The binder covers a largely helical patch on the penicillin-insensitive murein endopeptidase of Massilia. One target helix presents leucines and a tyrosine among polar side chains, and a neighbouring loop adds a histidine, a proline and another tyrosine. Structures and binding outcomes here all come from computation, and none has been measured in an experiment.

The target sequence: MTASPQDNRGFFVLPQRYEGGGYYTYGMPGQGQGQYAHPRMITLLLLVGYQWSQLDRRKFGVGNISLANGAEFKPHRSHRDGLQVDVRTIRKDGREIGCSIDDPQYDQAATAVLIGLFLRHPYVQGIIFNDTSITGVRPSRGHDDHFHVGLA

The starting binder, a 66-residue minibinder: SREELEKEYEKRLKAAYKLLKEIVKEGPKSPDVLEFLLIASEFSEPPYREPARKVLEEFRKKRAKQ

Backbone model:
């Protein structure tokens, strides 16, 4: 059995059902169409997903990465190289929906643990997120209900 | 220094290998684990590619004996 790249860049659609793993997928367009990823991103997400599943029963939401063939992904200015991903914050109630840092359901401690798992991996270049009480993130407009992980 | 960078790289490589072996042994029994290993071994770059190749070879040997 071999893996076959799914677009002209040699990228893959992020596995949508990671049974027993630590993430679920969200975003538009659905069905993985917004989640074409560089192999390094695929590897990172499966590793972090496993690590998270050993610590917490809740799943984290993995959002947009890129469109097939690096097509422009409006309204994003980034998200074309398959090395950028949006990840939702963790909710106290465990629901698989968005959660702003201003929401009473925002679980800061859990979100900080998850961010830490990403930051440990050698290719993570930076994380954008507006809860600046968390070590290792940089704020940017529009990042209250998710954080953005960029790979080198 | 170059020596410090090499030590850090080796540490990350060992950690990646350990994590990949743990996933195969202790992790979810999902077809996605095999797909992940194929992608990591063929298409990823260091530090994950080499450990993934080793783990994939071990996985294949185990299946061939059964």
């Amino acid at each position: 059995m071999t893996a076959s790249p799914q677009d002209n860049r040699g990228f893959f659609v992020l596995p949508q059902r990671y049974e027993g793993g630590g993430y679920y997928t969200y975003g538009m367009p659905g069905q993985g169409q917004g989640q074409y990823a560089h192999p390094r991103m695929i590897t990172l997400l499966l590793l972090v997903g496993y690590q998270w599943s050993q610590l917490d029963r809740r799943k984290f939401g993995v959002g947009n990465i890129s469109l097939a063939n690096g097509a422009e992904f409006k309204p994003h200015r980034s998200h074309r190289d398959g090395l950028q991903v949006d990840v939702r914050t963790i909710r106290k109630d465990g629901r698989e929906i968005g959660c702003s840092i201003d929401d009473p359901q925002y679980d800061q401690a859990a979100t900080a643990v998850l961010i830490g798992l990403f930051l440990r991996h050698p290719y993570v270049q930076g994380i954008i997120f507006n809860d600046t009480s968390i070590t290792g993130v940089r704020p940017s407009r529009g990042h209250d209900d998710h954080f953005h992980v960029g790979l080198a | 220094s170059r020596e410090e960078l090499e030590k850090e790289y080796e540490k990350r490589l060992k950690a990646a290998y350990k994590l990949l072996k743990e996933i195969v042994k202790e992790g979810p029994k999902s077809p996605d684990v095999l797909e992940f290993l194929l992608i990591a071994s063929e298409f990823s770059e260091p530090p994950y590619r080499e450990p993934a190749r080793k783990v994939l070879e071990e996985f294949r040997k185990k299946r061939a004996k059964q």

At the outset, the binder's first helix lays L19, L20 and I23 against target L47. Its second helix sets F36 on target T43, L46 and L47. In the following loop, binder E45 pairs with target R40, and from the third helix, binder Y48 hydrogen-bonds to target H121. Each round mutates the template, meaning the best design so far, and is judged against it.

## Round 1: G27Y

It seems from the prediction that the G27Y variant binds the target far less strongly than the template. Binder G27 lies in the loop after the first helix and only grazes target Y50. With tyrosine there, the binder cannot be placed reliably, so there are no new contacts to inspect. A large ring may not fit this arrangement, or the loop may need glycine's flexibility. The mutation is dropped.

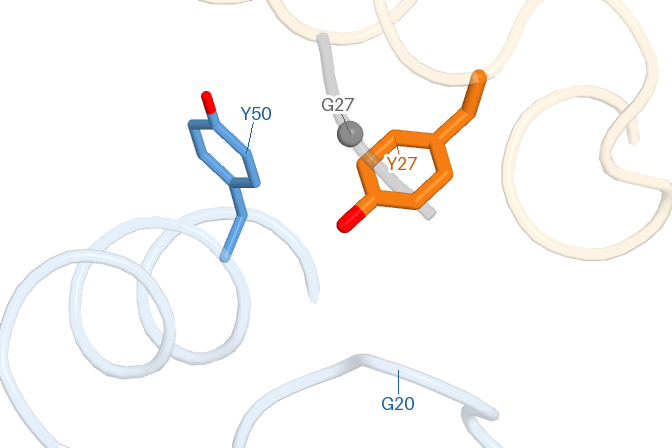
G27Y laid onto the template's pose near target G20 and Y50, with the old side chain gray, the new one orange and target residues blue, as in all close-ups. Only one of the repeated predictions is pictured each time, with dashes for its possible hydrogen bonds; the text follows the consensus of the predictions, so the two can differ.

## Round 2: F36A

The modelled grip of the F36A variant on the target tightens. Alanine, in the second helix, touches the same target residues as phenylalanine did, T43, L46 and L47, and adds a backbone hydrogen bond to T43. The whole binder shifts. Its A15 and A16 reach target P122 and Y123, while its L19 leaves target L47, Y50 and Q51 for H121.

A plausible reading is that the bulky ring propped the helices apart, and a methyl group lets them settle. F36A enters the template.

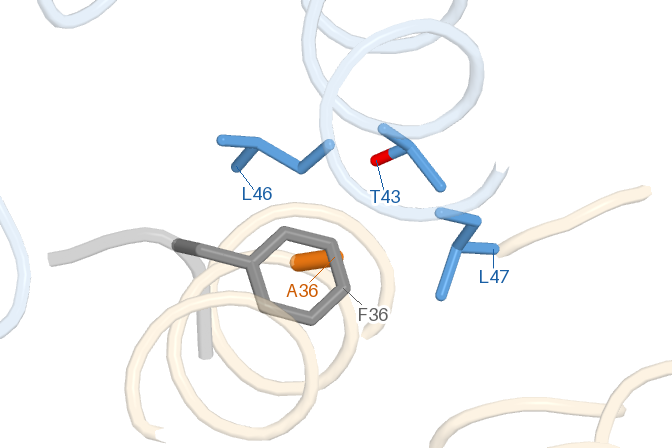
F36A beside target T43, L46 and L47.

## Round 3: Y48H

So, the Y48H variant versus the template: the variant is predicted to bind much more weakly. In the template, binder Y48 rests against target R40, T43 and Y123 and hydrogen-bonds to H121. The histidine variant yields no trustworthy pose. Histidine can also form hydrogen bonds, but it is shorter and more polar, and probably cannot reproduce tyrosine's reach and packing. Y48 stays.

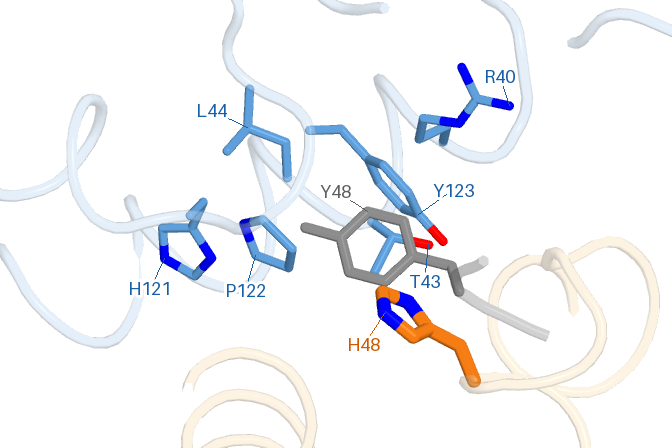
Y48H among target R40, T43, L44, H121, P122 and Y123.

## Round 4: L19Y and D32V

Together, L19Y and D32V likely make a tighter binder than the template. Binder L19, in the first helix, touches target R120 and H121. Tyrosine keeps these contacts, extends to L47 and P122, and hydrogen-bonds to Q51, bridging the target's helix and loop. In the binder's second helix, D32 holds a charge against the greasy target L46, whereas valine meets L46, Y18 and Y50 with a nonpolar side chain.

Both changes make chemical sense, although binder I23 loses touch with target L47 and Y50. Neither can be credited alone, and both are carried forward.

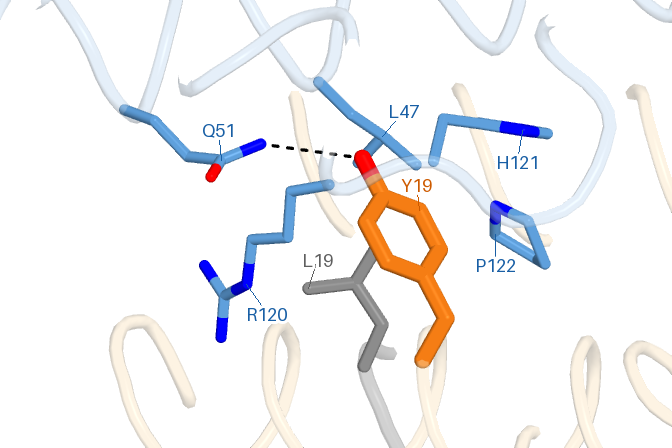
L19Y with target L47, Q51, R120, H121 and P122.

## Round 5: G27Y

Carrying G27Y, the binder forms a predicted interaction with the target that is stronger than the template's. Where glycine only skims target Y50, the tyrosine lies against Y50, Q51 and Q54. A few contacts go, including a backbone hydrogen bond between binder E26 and target Y50.

This same mutation fared badly in round 1. Since then, three other positions have changed and the pose has moved, which presumably gives the ring somewhere to sit. A mutation's value depends on its background, so it can be worth retesting after a shift. G27Y joins the template.

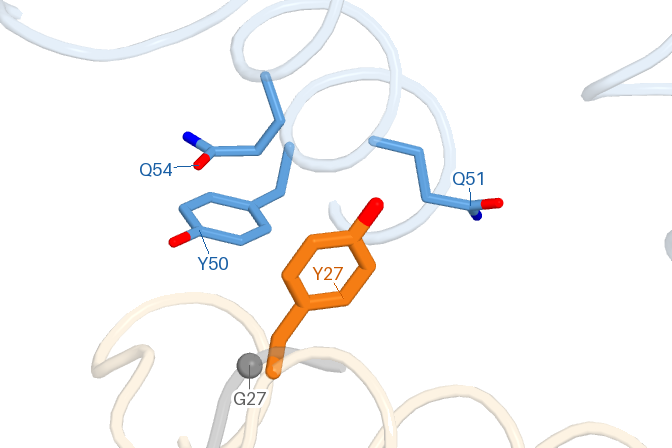
G27Y next to target Y50, Q51 and Q54.

## Round 6: A36M

The A36M variant appears, in the model, to bind less strongly than the template. Methionine retains alanine's contacts with target T43 and L47 but loses L46. Elsewhere, binder Y19 gives up its hydrogen bond to target Q51, and binder V33 parts from target L47. Methionine and phenylalanine are both hydrophobic, and both trail alanine, which suggests that size is the problem here. A36 is retained.

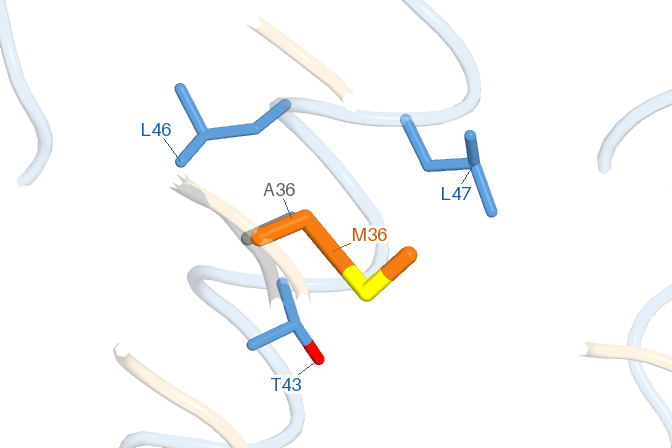
A36M facing target T43, L46 and L47.

## Round 7: A36E and P47E

With A36E and P47E, the computed grip on the target loosens sharply. Binder E36 touches target T43, L46 and L47 as alanine does, and binder E47, in the third helix, keeps proline's backbone hydrogen bond to target Y123. Nearby, however, binder Y19 and V33 lose target L47, and binder V32 loses target L46.

Pressing a carboxylate against leucines is probably costly, since it sheds water without finding an opposite charge. Losing proline's rigidity could also contribute. Neither mutation is kept.

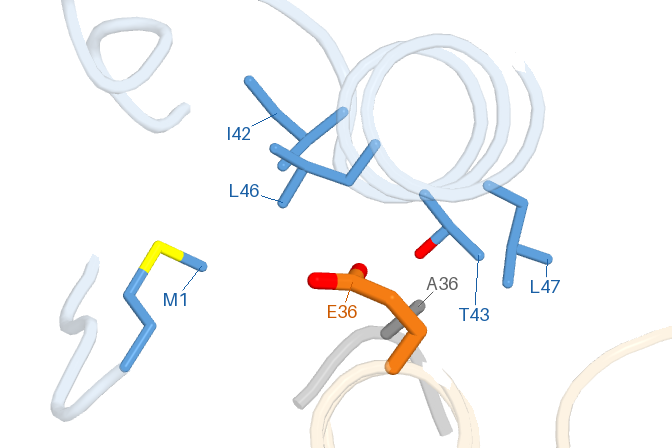
A36E surrounded by target M1, I42, T43, L46 and L47.

## Round 8: R12L and Y19V

Set against the template, the variant with R12L and Y19V is predicted to bind far more weakly. In the first helix, binder R12 touches target Y123 and forms a backbone hydrogen bond with it, while leucine contacts P122 instead. Valine at binder position 19 reaches only target R120, surrendering L47, H121, P122 and the hydrogen bond to Q51. Valine looks too short to span this site, though R12L may share the blame. The template is unchanged.

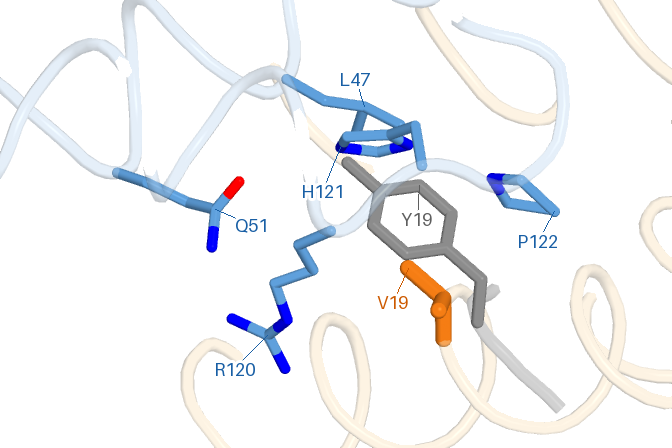
Y19V with target L47, Q51, R120, H121 and P122.

## Round 9: A15I and E26M

A15I and E26M likely make the binder much looser than the template. Both lie in the first helix, where binder A15 rests on target P122 and binder E26 forms a salt bridge with target R120. No dependable pose emerges for the variant. Methionine cannot replace the charge pair, and isoleucine, branched close to the backbone, may crowd the proline, but these effects cannot be separated. Both mutations are discarded.

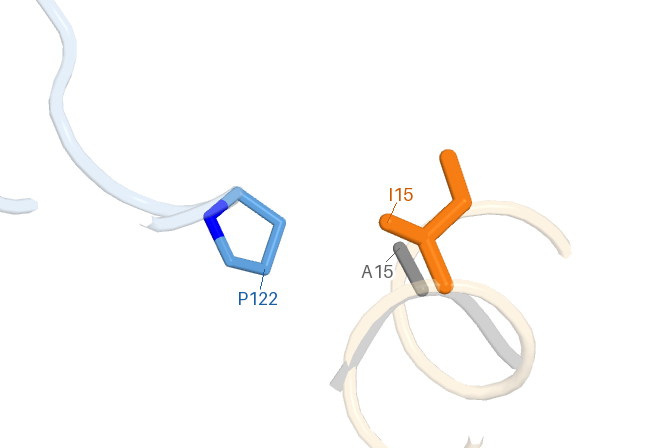
A15I laid onto the template's pose beside target P122.

## Round 10: E22F and Y27F

Carrying E22F and Y27F, the binder is expected to interact far more weakly than the template does. Binder E22, in the first helix, also forms a salt bridge with target R120, and binder Y27 covers target Y50, Q51 and Q54. The variant's placement is too uncertain to read contacts from.

The pair removes a charge and a hydroxyl from partly polar surroundings. As in round 9, a partner of R120 is lost, which hints that these salt bridges matter, though neither round isolates them. E22 and Y27 remain.

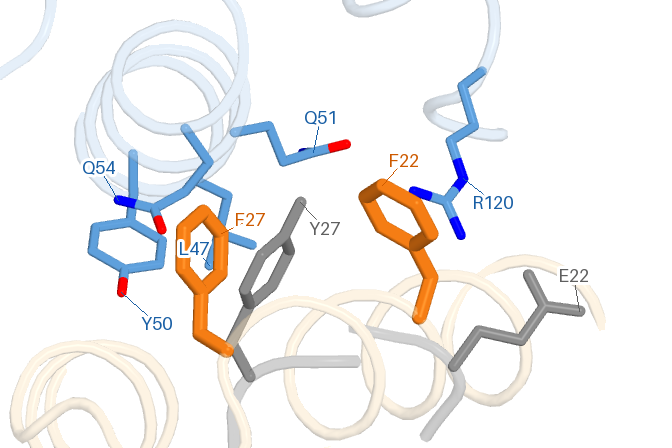
Y27F and E22F laid onto the template's pose near target L47, Y50, Q51, Q54 and R120.

## Round 11: A40G

The A40G variant seems to bind about as strongly as the template in the prediction. Either residue at this second-helix position merely brushes target T43. Binder Y48 exchanges its hydrogen bond to target H121 for one to T43 and loses its packing against H121. The alanine's methyl group apparently contributes little, and with nothing gained, the template keeps A40.

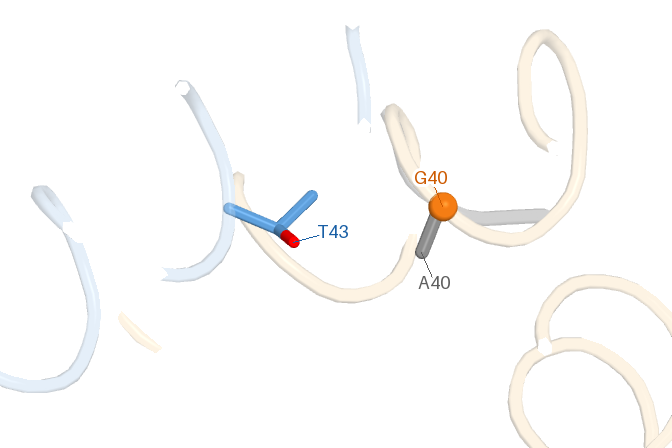
A40G near target T43.

## Round 12: A15L

The predicted grip of the A15L variant neither tightens nor loosens. Leucine leans on target P122 just as alanine does, and finds no further partner. Binder position 15 can therefore accept a larger side chain, so bulk there is unlikely to explain round 9 by itself. Suspicion moves to E26M or to isoleucine's particular shape. A15 stays.

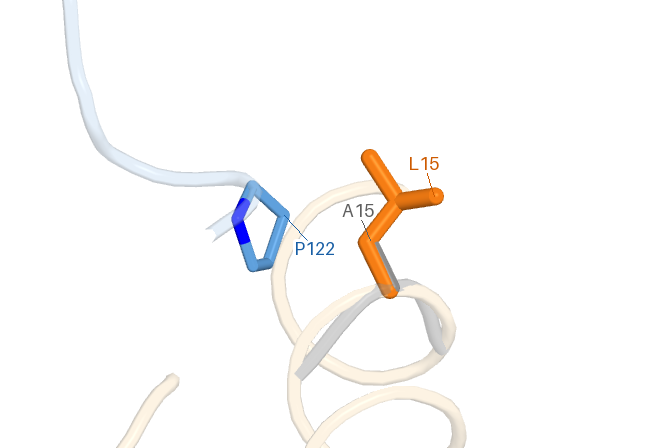
A15L against target P122.

## Round 13: I23V and A36R

So, I23V with A36R versus the template: the computed binding is much weaker. In the template, binder I23 in the first helix touches target Q51, and binder A36 nestles against target T43, L46 and L47. The variant has no convincing docked arrangement. A long, charged arginine seems ill suited to a spot where every larger residue tried has done worse than alanine, although shortening I23 could add to the loss. Neither is adopted.

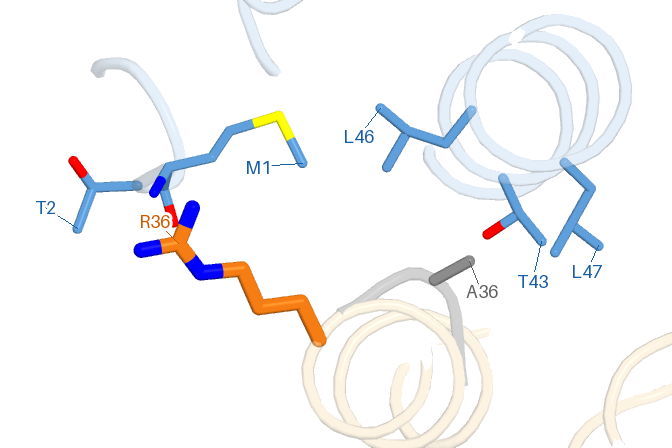
A36R laid onto the template's pose among target M1, T2, T43, L46 and L47.

## Round 14: F43D and E45D

F43D and E45D likely tighten binding relative to the template. Both sit in the loop between the binder's second and third helices. Binder F43 lies against target F12 and P39, while aspartate gives these up for a salt bridge with target R40. Binder E45, previously paired with target R40 and hydrogen-bonded to H38, becomes an aspartate that hydrogen-bonds to target Y123. Binder R12, A16 and P47 lose contacts with that tyrosine.

The loop thus redistributes its polar contacts, with position 43 taking over the arginine. The gain belongs to the pair, and both enter the template.

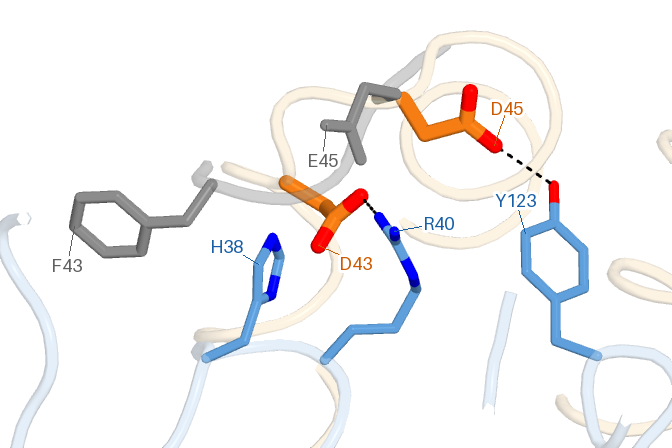
F43D and E45D, with the old binder laid onto the new pose, near target H38, R40 and Y123.

## Round 15: D43P

Carrying D43P, the binder makes a modelled interaction that is far weaker than the template's. The aspartate's salt bridge to target R40 disappears, and proline makes no lasting contact with the target. Binder D45 picks up R40 but abandons its hydrogen bond to target Y123. This supports the value of an acid at binder position 43, although proline may also distort the loop. D43 is kept.

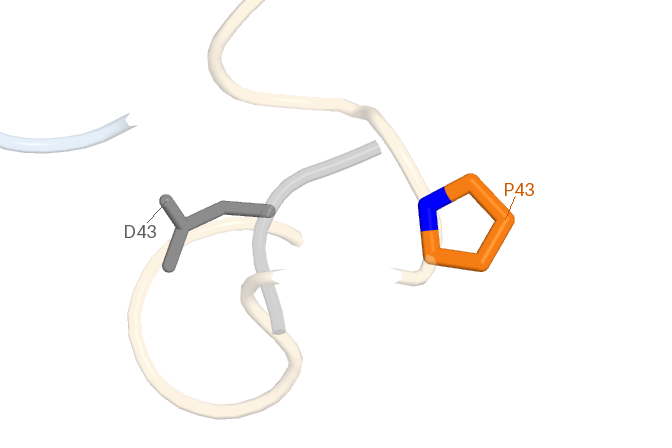
D43P, with the old binder laid onto the new pose and no target residue close enough to be drawn.

## Round 16: L20F and K62R

It seems that the variant with L20F and K62R has a higher predicted affinity than the template. Binder L20, in the first helix, hardly reaches target L47, whereas phenylalanine sits against it. Binder position 62, in the third helix, has no steady target contact as lysine or arginine. Binder Y48 trades a hydrogen bond to target T43 for packing against it.

Better coverage of L47 is the more natural explanation, but an indirect effect of K62R cannot be excluded. Both are carried forward.

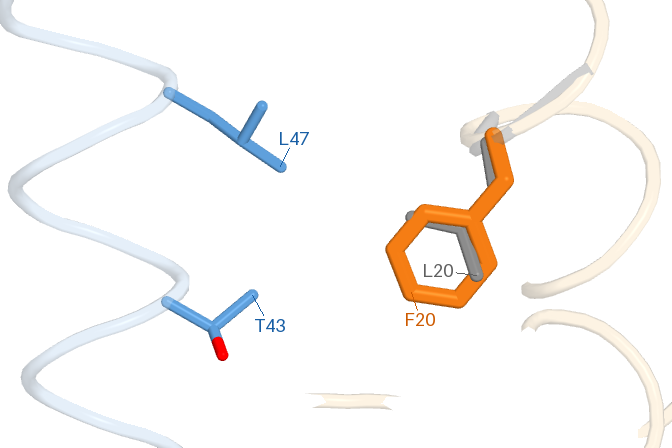
L20F alongside target T43 and L47.

## What this target wants

The design from round 16 is the best overall, combining L19Y, L20F, G27Y, D32V, F36A, F43D, E45D and K62R. It is predicted to bind far better than the starting design, with a confidently modelled interface.

Its sequence: SREELEKEYEKRLKAAYKYFKEIVKEYPKSPVVLEALLIASEDSDPPYREPARKVLEEFRKRRAKQ

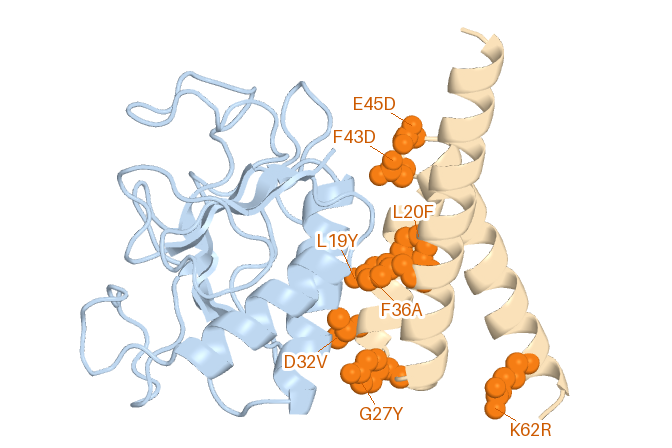
The whole final complex, with the target pale blue, the binder pale orange and side chains that differ from the start as orange spheres.

The predictions favor a close, nonpolar fit over target L46 and L47: a small alanine at binder position 36, flanked by valines at 32 and 33 and phenylalanine at 20. Around that centre they favor tyrosines. Binder Y19 bridges target Q51 and the R120 to P122 stretch, Y48 engages target H121 and Y123, and Y27 covers target Y50, Q51 and Q54 once the rest of the binder accommodates it.

At the edges, the favored designs meet the target's arginines with acids, binder E22 and E26 for R120 and binder D43 for R40, while binder D45 hydrogen-bonds to target Y123. Several of these preferences rest on paired mutations and are correspondingly less certain.

The predictions argue against bulk or charge at binder position 36, smaller side chains at 19 or 48, proline at 43, and removing the acids that face the arginines. The changes tried singly at binder positions 15 and 40 make little computed difference.